Mutating a nanobody against an HTH crp-type domain protein from Hyphomicrobium

The surface this nanobody covered on its target, an HTH crp-type domain-containing protein from Hyphomicrobium, spanned helices, strands and adjoining loops. The helices mixed acidic side chains with hydrophobic ones, while the strands offered a partly nonpolar patch alongside arginines. Every structure and binding effect here was computed, not measured.

Target sequence: MQTPQNVAKLIPLKSKEPPQQLKFAPHIGRLAAFLQHHEHLNSHARAEANIIEVRRSDAEIAFHLGISMTALEQCFSELIRQKVIRLRGAFQIEILNSTRLSELARLKP

Starting nanobody: QLQLVESGGGLVQAGGSMRLSCAASRNILYYAVGWHRQAPGKQRELVAKILDDGTDYADSVKGRFTISRDNTKNTVYLQMNSLKVEDTAVYYCAAKGFLSDPAYWGQGTQVTVSS

Numbering runs sequentially along each chain, without an antibody scheme. At the start, the binder's CDR1 loop lay against target helix residues D58, E73, F76, S77, I80 and R81. CDR2 reached target L87, and CDR3 met target S57, D58 and the stretch from L87 to I93. Each step put one mutation into the best binder so far, called the reference.

The first step was Y30→H in CDR1, where the tyrosine hydrogen-bonded to target D58 and lay against D58, E73 and F76. This was predicted to impair binding. No reliable pose emerged, but the smaller ring may have been unable to span those partners.

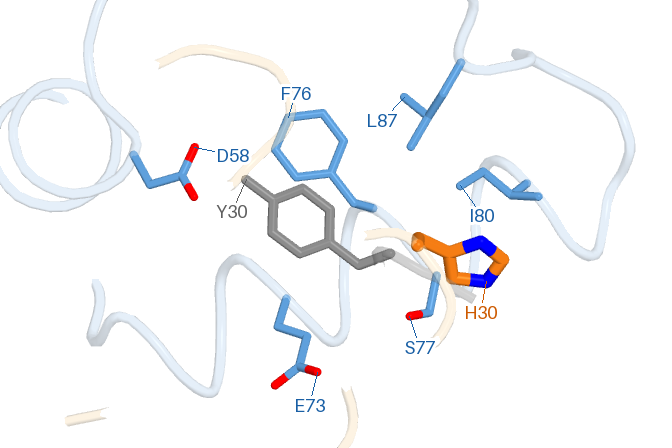
Y30→H near target D58, E73 and F76, with the old side chain gray, the new one orange and target residues blue. Each close-up shows one of several predicted models, with close polar atoms joined by dashes; the text follows the consensus of the predictions, so the two can differ.

Next door, Y31→N replaced a ring resting on target E73 with a short amide. The variant was predicted to bind worse and could not be placed with confidence. Asparagine probably offered too little surface to cover the glutamate.

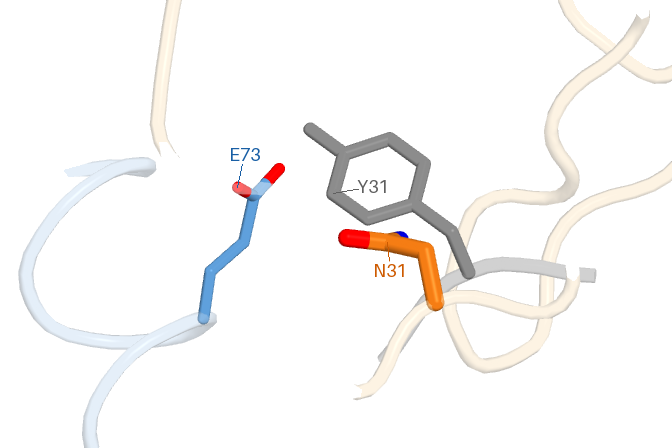
Y31→N beside target E73.

Y31→H tried a smaller aromatic ring at the same contact with target E73. By the model, it was less likely to bind. Its pose was uncertain, though the result suggested that a ring alone could not substitute for tyrosine.

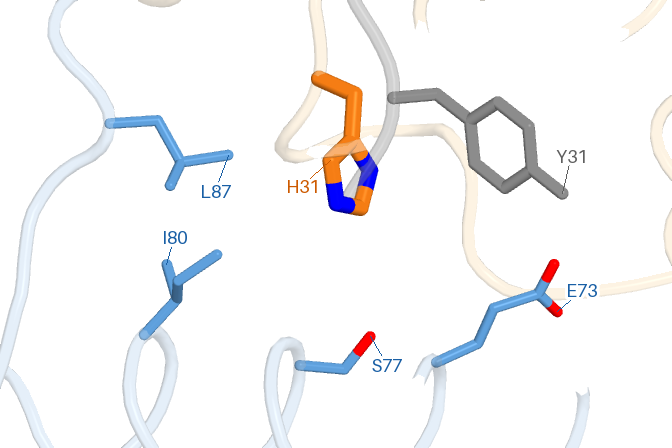
Y31→H with target E73, S77, I80 and L87.

Y30→L put an aliphatic side chain where tyrosine met target D58, E73 and F76. The mutation was predicted to be harmful, and the binding geometry remained unsettled. Leucine is hydrophobic, but its side chain cannot hydrogen-bond to an aspartate, which may have mattered.

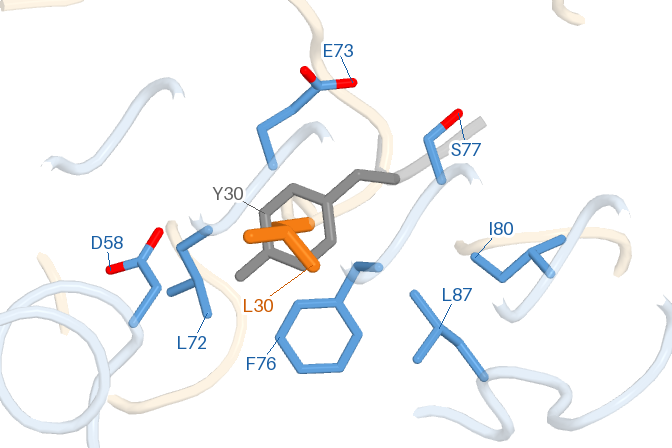
Y30→L among target D58, L72, E73 and F76.

In CDR3, S100→Y enlarged a serine that hydrogen-bonded to target D58. The modelled interface deteriorated. With no dependable pose to inspect, crowding by the bulky ring was only a possible explanation.

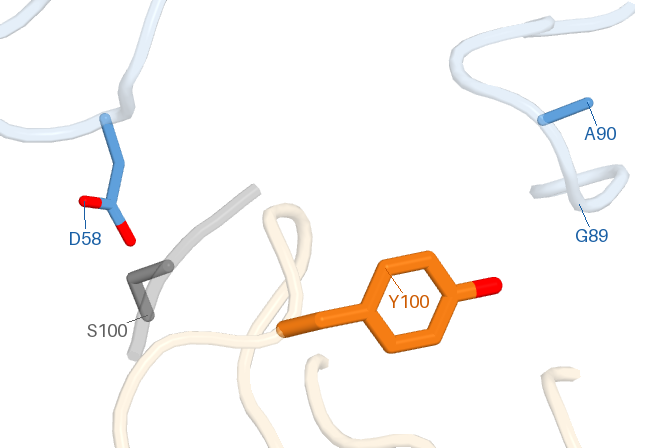
S100→Y laid onto the earlier design's pose, near target D58, G89 and A90.

L29→G removed a CDR1 side chain that leaned on target S77, I80 and R81. Binding was predicted to worsen, and no clear pose was found. Glycine presumably gave up hydrophobic contact with the helix and may also have loosened the loop.

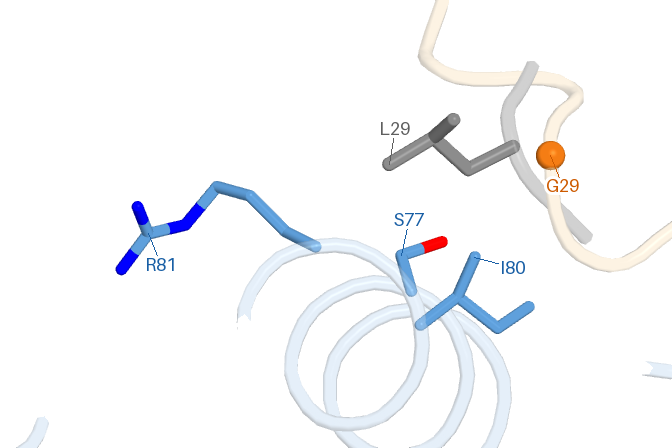
L29→G opposite target S77, I80 and R81.

Y30→Q offered a flexible amide in place of the ring touching target D58, E73 and F76. This variant was predicted to bind worse. Its placement was unreliable, but hydrogen-bonding ability without the broad ring was apparently not enough.

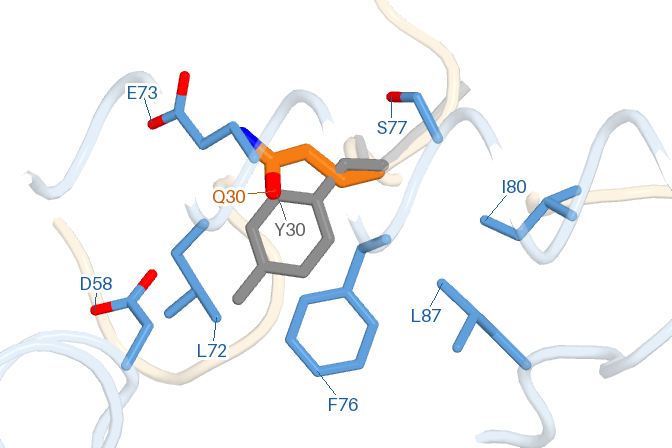
Y30→Q overlaid on the earlier design's pose, with target D58, E73 and F76.

Y31→A cut the tyrosine lying on target E73 back to a methyl group. That was predicted to impair binding, so the starting design remained the reference. The model settled on no pose, but all three replacements at this position pointed to a need for tyrosine's size or reach.

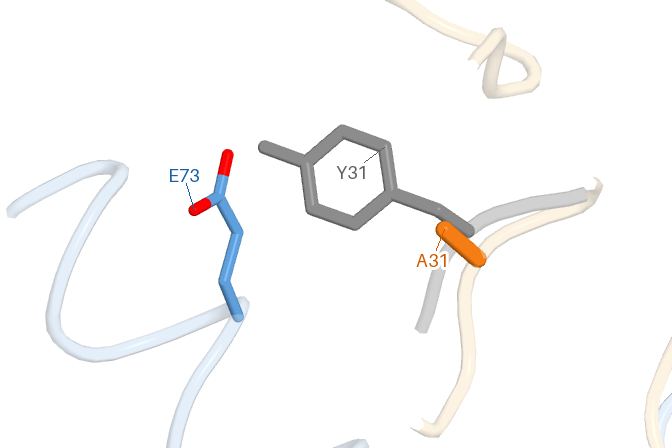
Y31→A superimposed on the earlier design's pose, beside target E73.

F98→Y added a hydroxyl to the CDR3 ring nestled against target L87, R88, G89, F91 and I93. It was predicted to be harmless but no improvement, and was not kept. Tyrosine retained those contacts except R88 and hydrogen-bonded to the backbone of target F91 and Q92. The new bonds may only have repaid the cost of taking the hydroxyl out of water.

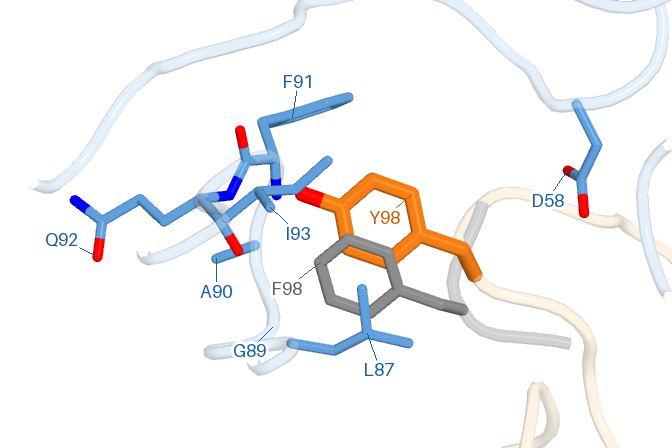
F98→Y with target L87, G89, F91, Q92 and I93.

I28→T changed a CDR1 residue that had no consistent contact with the target. The modelled interface improved, and this variant became the reference. Threonine made no lasting contact either, although binder F98 now also touched target Q92. The effect was perhaps indirect, through the shape of the loop.

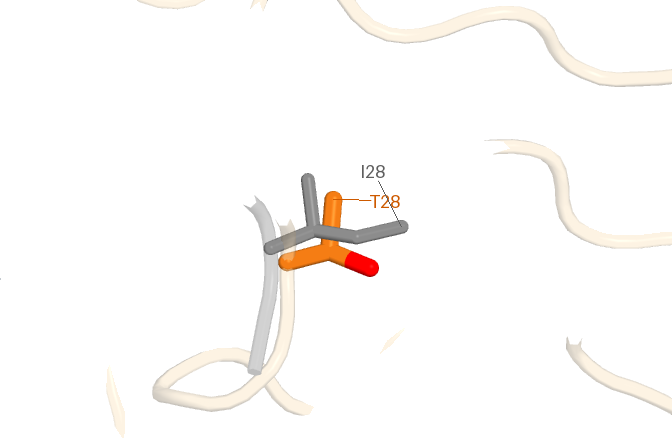
I28→T, with no target residue near enough to draw.

In CDR2, D52→G removed an aspartate that lay against target R86 and hydrogen-bonded to the backbone of L87. The mutation was predicted to improve binding and joined T28 in the reference. Glycine only grazed target L87, so the contacts did not explain the gain. Extra backbone freedom, or no longer partly burying a charge, might have outweighed the lost bond.

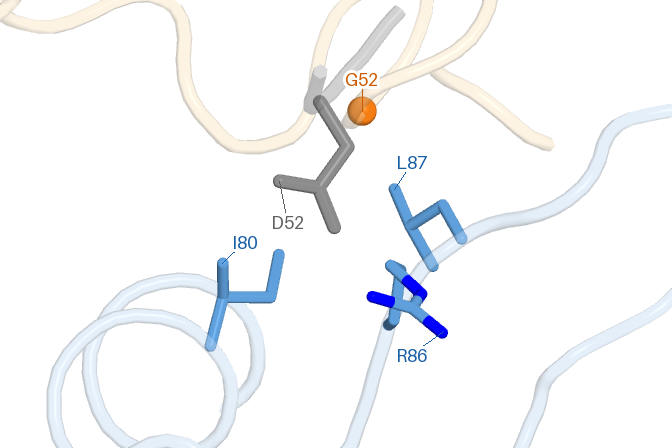
D52→G near target I80, R86 and L87.

L29→Y placed a large ring where leucine met target S77, I80 and R81. The variant was predicted to bind far worse than the reference. Tyrosine kept only the contact with target I80, suggesting that it fitted the helix surface less well than the compact, branched leucine.

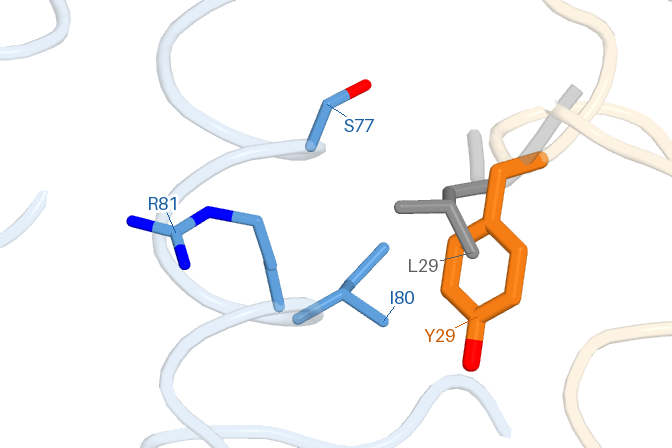
L29→Y facing target S77, I80 and R81.

L99→Q altered a CDR3 leucine that touched target S57, D58 and F91 and shared a backbone-to-backbone hydrogen bond with D58. Predicted binding was about unchanged, and the reference kept leucine. Glutamine still touched target S57 and F91, kept a backbone bond to D58, and added hydrogen bonds to the backbone of V54, R56 and F91. Binder F98 meanwhile gained a backbone hydrogen bond to target D58 and lost contact with Q92. Polar bonding seemed to have traded evenly for hydrophobic burial.

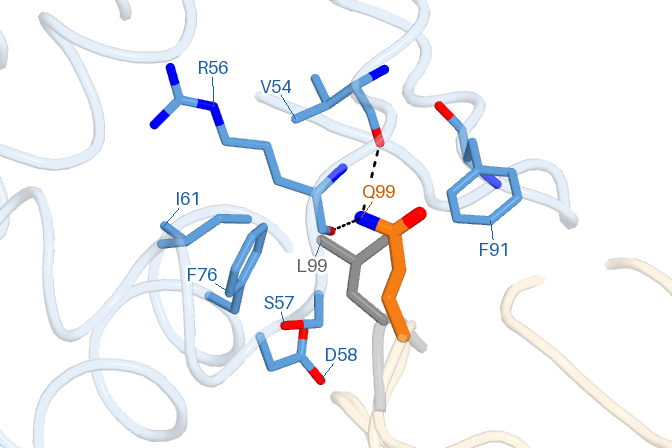
L99→Q among target V54, R56, S57, D58 and F91.

L29→K brought a positive charge to the leucine's site on target S77, I80 and R81. By the model, this nanobody was far less likely to bind, and it had no trustworthy pose. Lysine may have been a poor partner for the target's nonpolar I80 and been repelled by its R81.

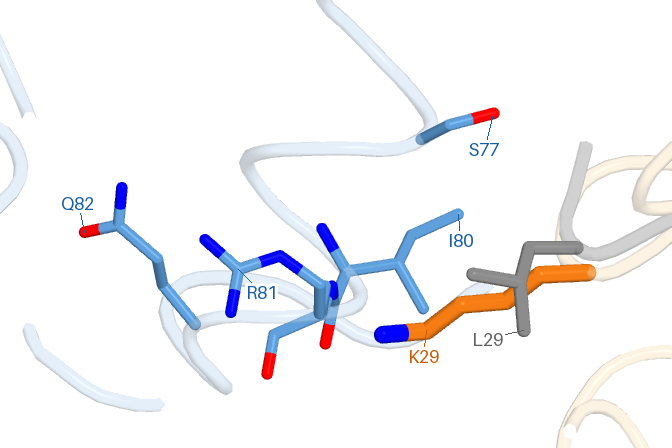
L29→K laid onto the earlier design's pose, near target S77, I80, R81 and Q82.

P102→K replaced a CDR3 proline that made no persistent target contact. It was predicted to improve binding greatly and was carried forward with T28 and G52. Lysine found no steady partner either, and binder L99 lost its contact with target F91, so direct contacts could not account for the result. Releasing proline's backbone constraint, or adding positive charge toward a site with acidic residues, might have helped.

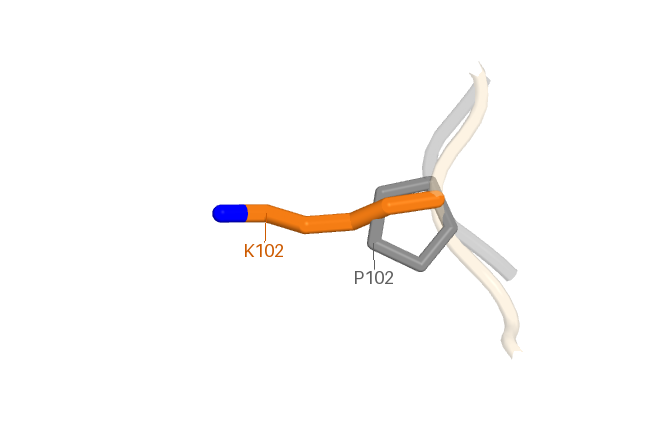
P102→K, with no target residue within drawing range.

Y30→R exchanged the tyrosine on target D58, E73 and F76 for a long, positively charged side chain. The modelled interface deteriorated sharply, leaving no convincing pose. Despite the nearby acids, charge apparently could not replace the combination of ring and hydroxyl.

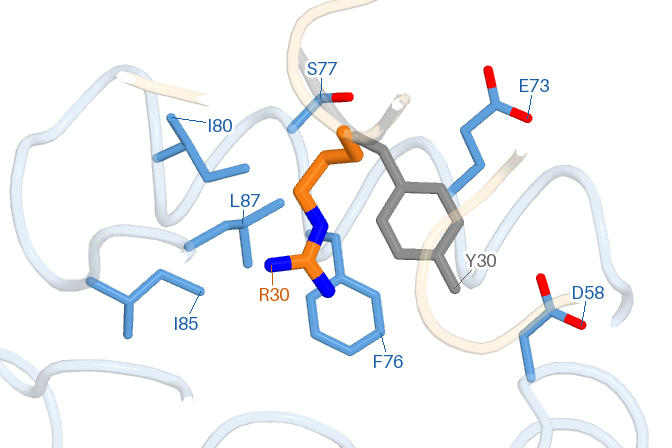
Y30→R overlaid on the earlier design's pose, with target D58, E73 and F76.

F98→V shrank the side chain that by then contacted target L87, G89, F91, Q92 and I93. This was predicted to be very harmful. Valine touched target L87, G89 and A90 and formed a backbone-to-backbone hydrogen bond with F91, but did not reach Q92 or I93. Binder L99 shifted from target S57 to F76 and F91, binder L29 lost target I80, and binder D53 lost its salt bridge to target R86. Such scattered changes suggested that the ring had helped seat the whole nanobody.

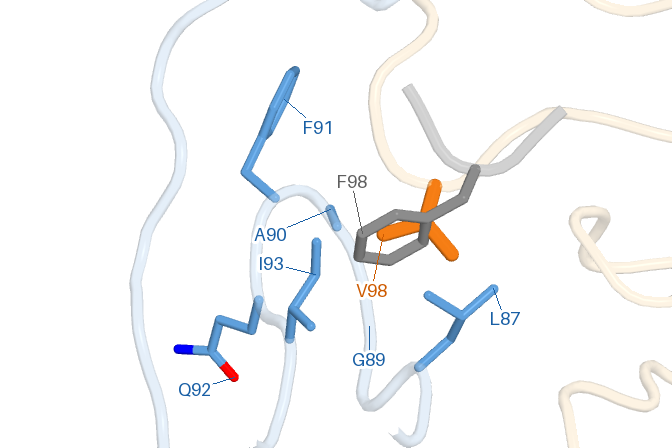
F98→V with target L87, G89, A90, F91, Q92 and I93.

The best design overall carried I28→T, D52→G and P102→K, and was predicted to bind far better than the start, with a confidently modelled interface.

Final nanobody: QLQLVESGGGLVQAGGSMRLSCAASRNTLYYAVGWHRQAPGKQRELVAKILGDGTDYADSVKGRFTISRDNTKNTVYLQMNSLKVEDTAVYYCAAKGFLSDKAYWGQGTQVTVSS

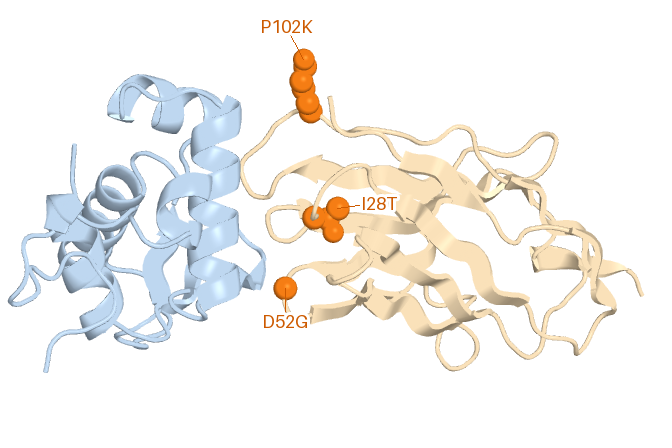
The whole final complex, with the target pale blue, the binder pale orange and the side chains that differ from the start as orange spheres.

Against the target's helices, the predictions favored a compact hydrophobic leucine at binder position 29, covering target S77 and I80. They favored tyrosines at binder positions 30 and 31, which in the final model combined ring contacts with hydrogen bonds to target D58 and E73 respectively. Against the strands, they favored an aromatic ring at binder position 98, either phenylalanine or tyrosine, while position 99 accepted leucine or glutamine. Supporting contacts, never tested by mutation, joined binder R26 to target E73, binder N27 to target S77, binder L51 to target L87 and binder D53 to target R86.

The predictions argued against glycine, tyrosine or lysine at binder position 29, replacing either CDR1 tyrosine, shrinking F98 or adding a bulky ring at 100. They favored keeping those contact residues and adjusting the loops around them, with threonine at 28, glycine at 52 and lysine at 102, even though none of the three made substantial contact with the target.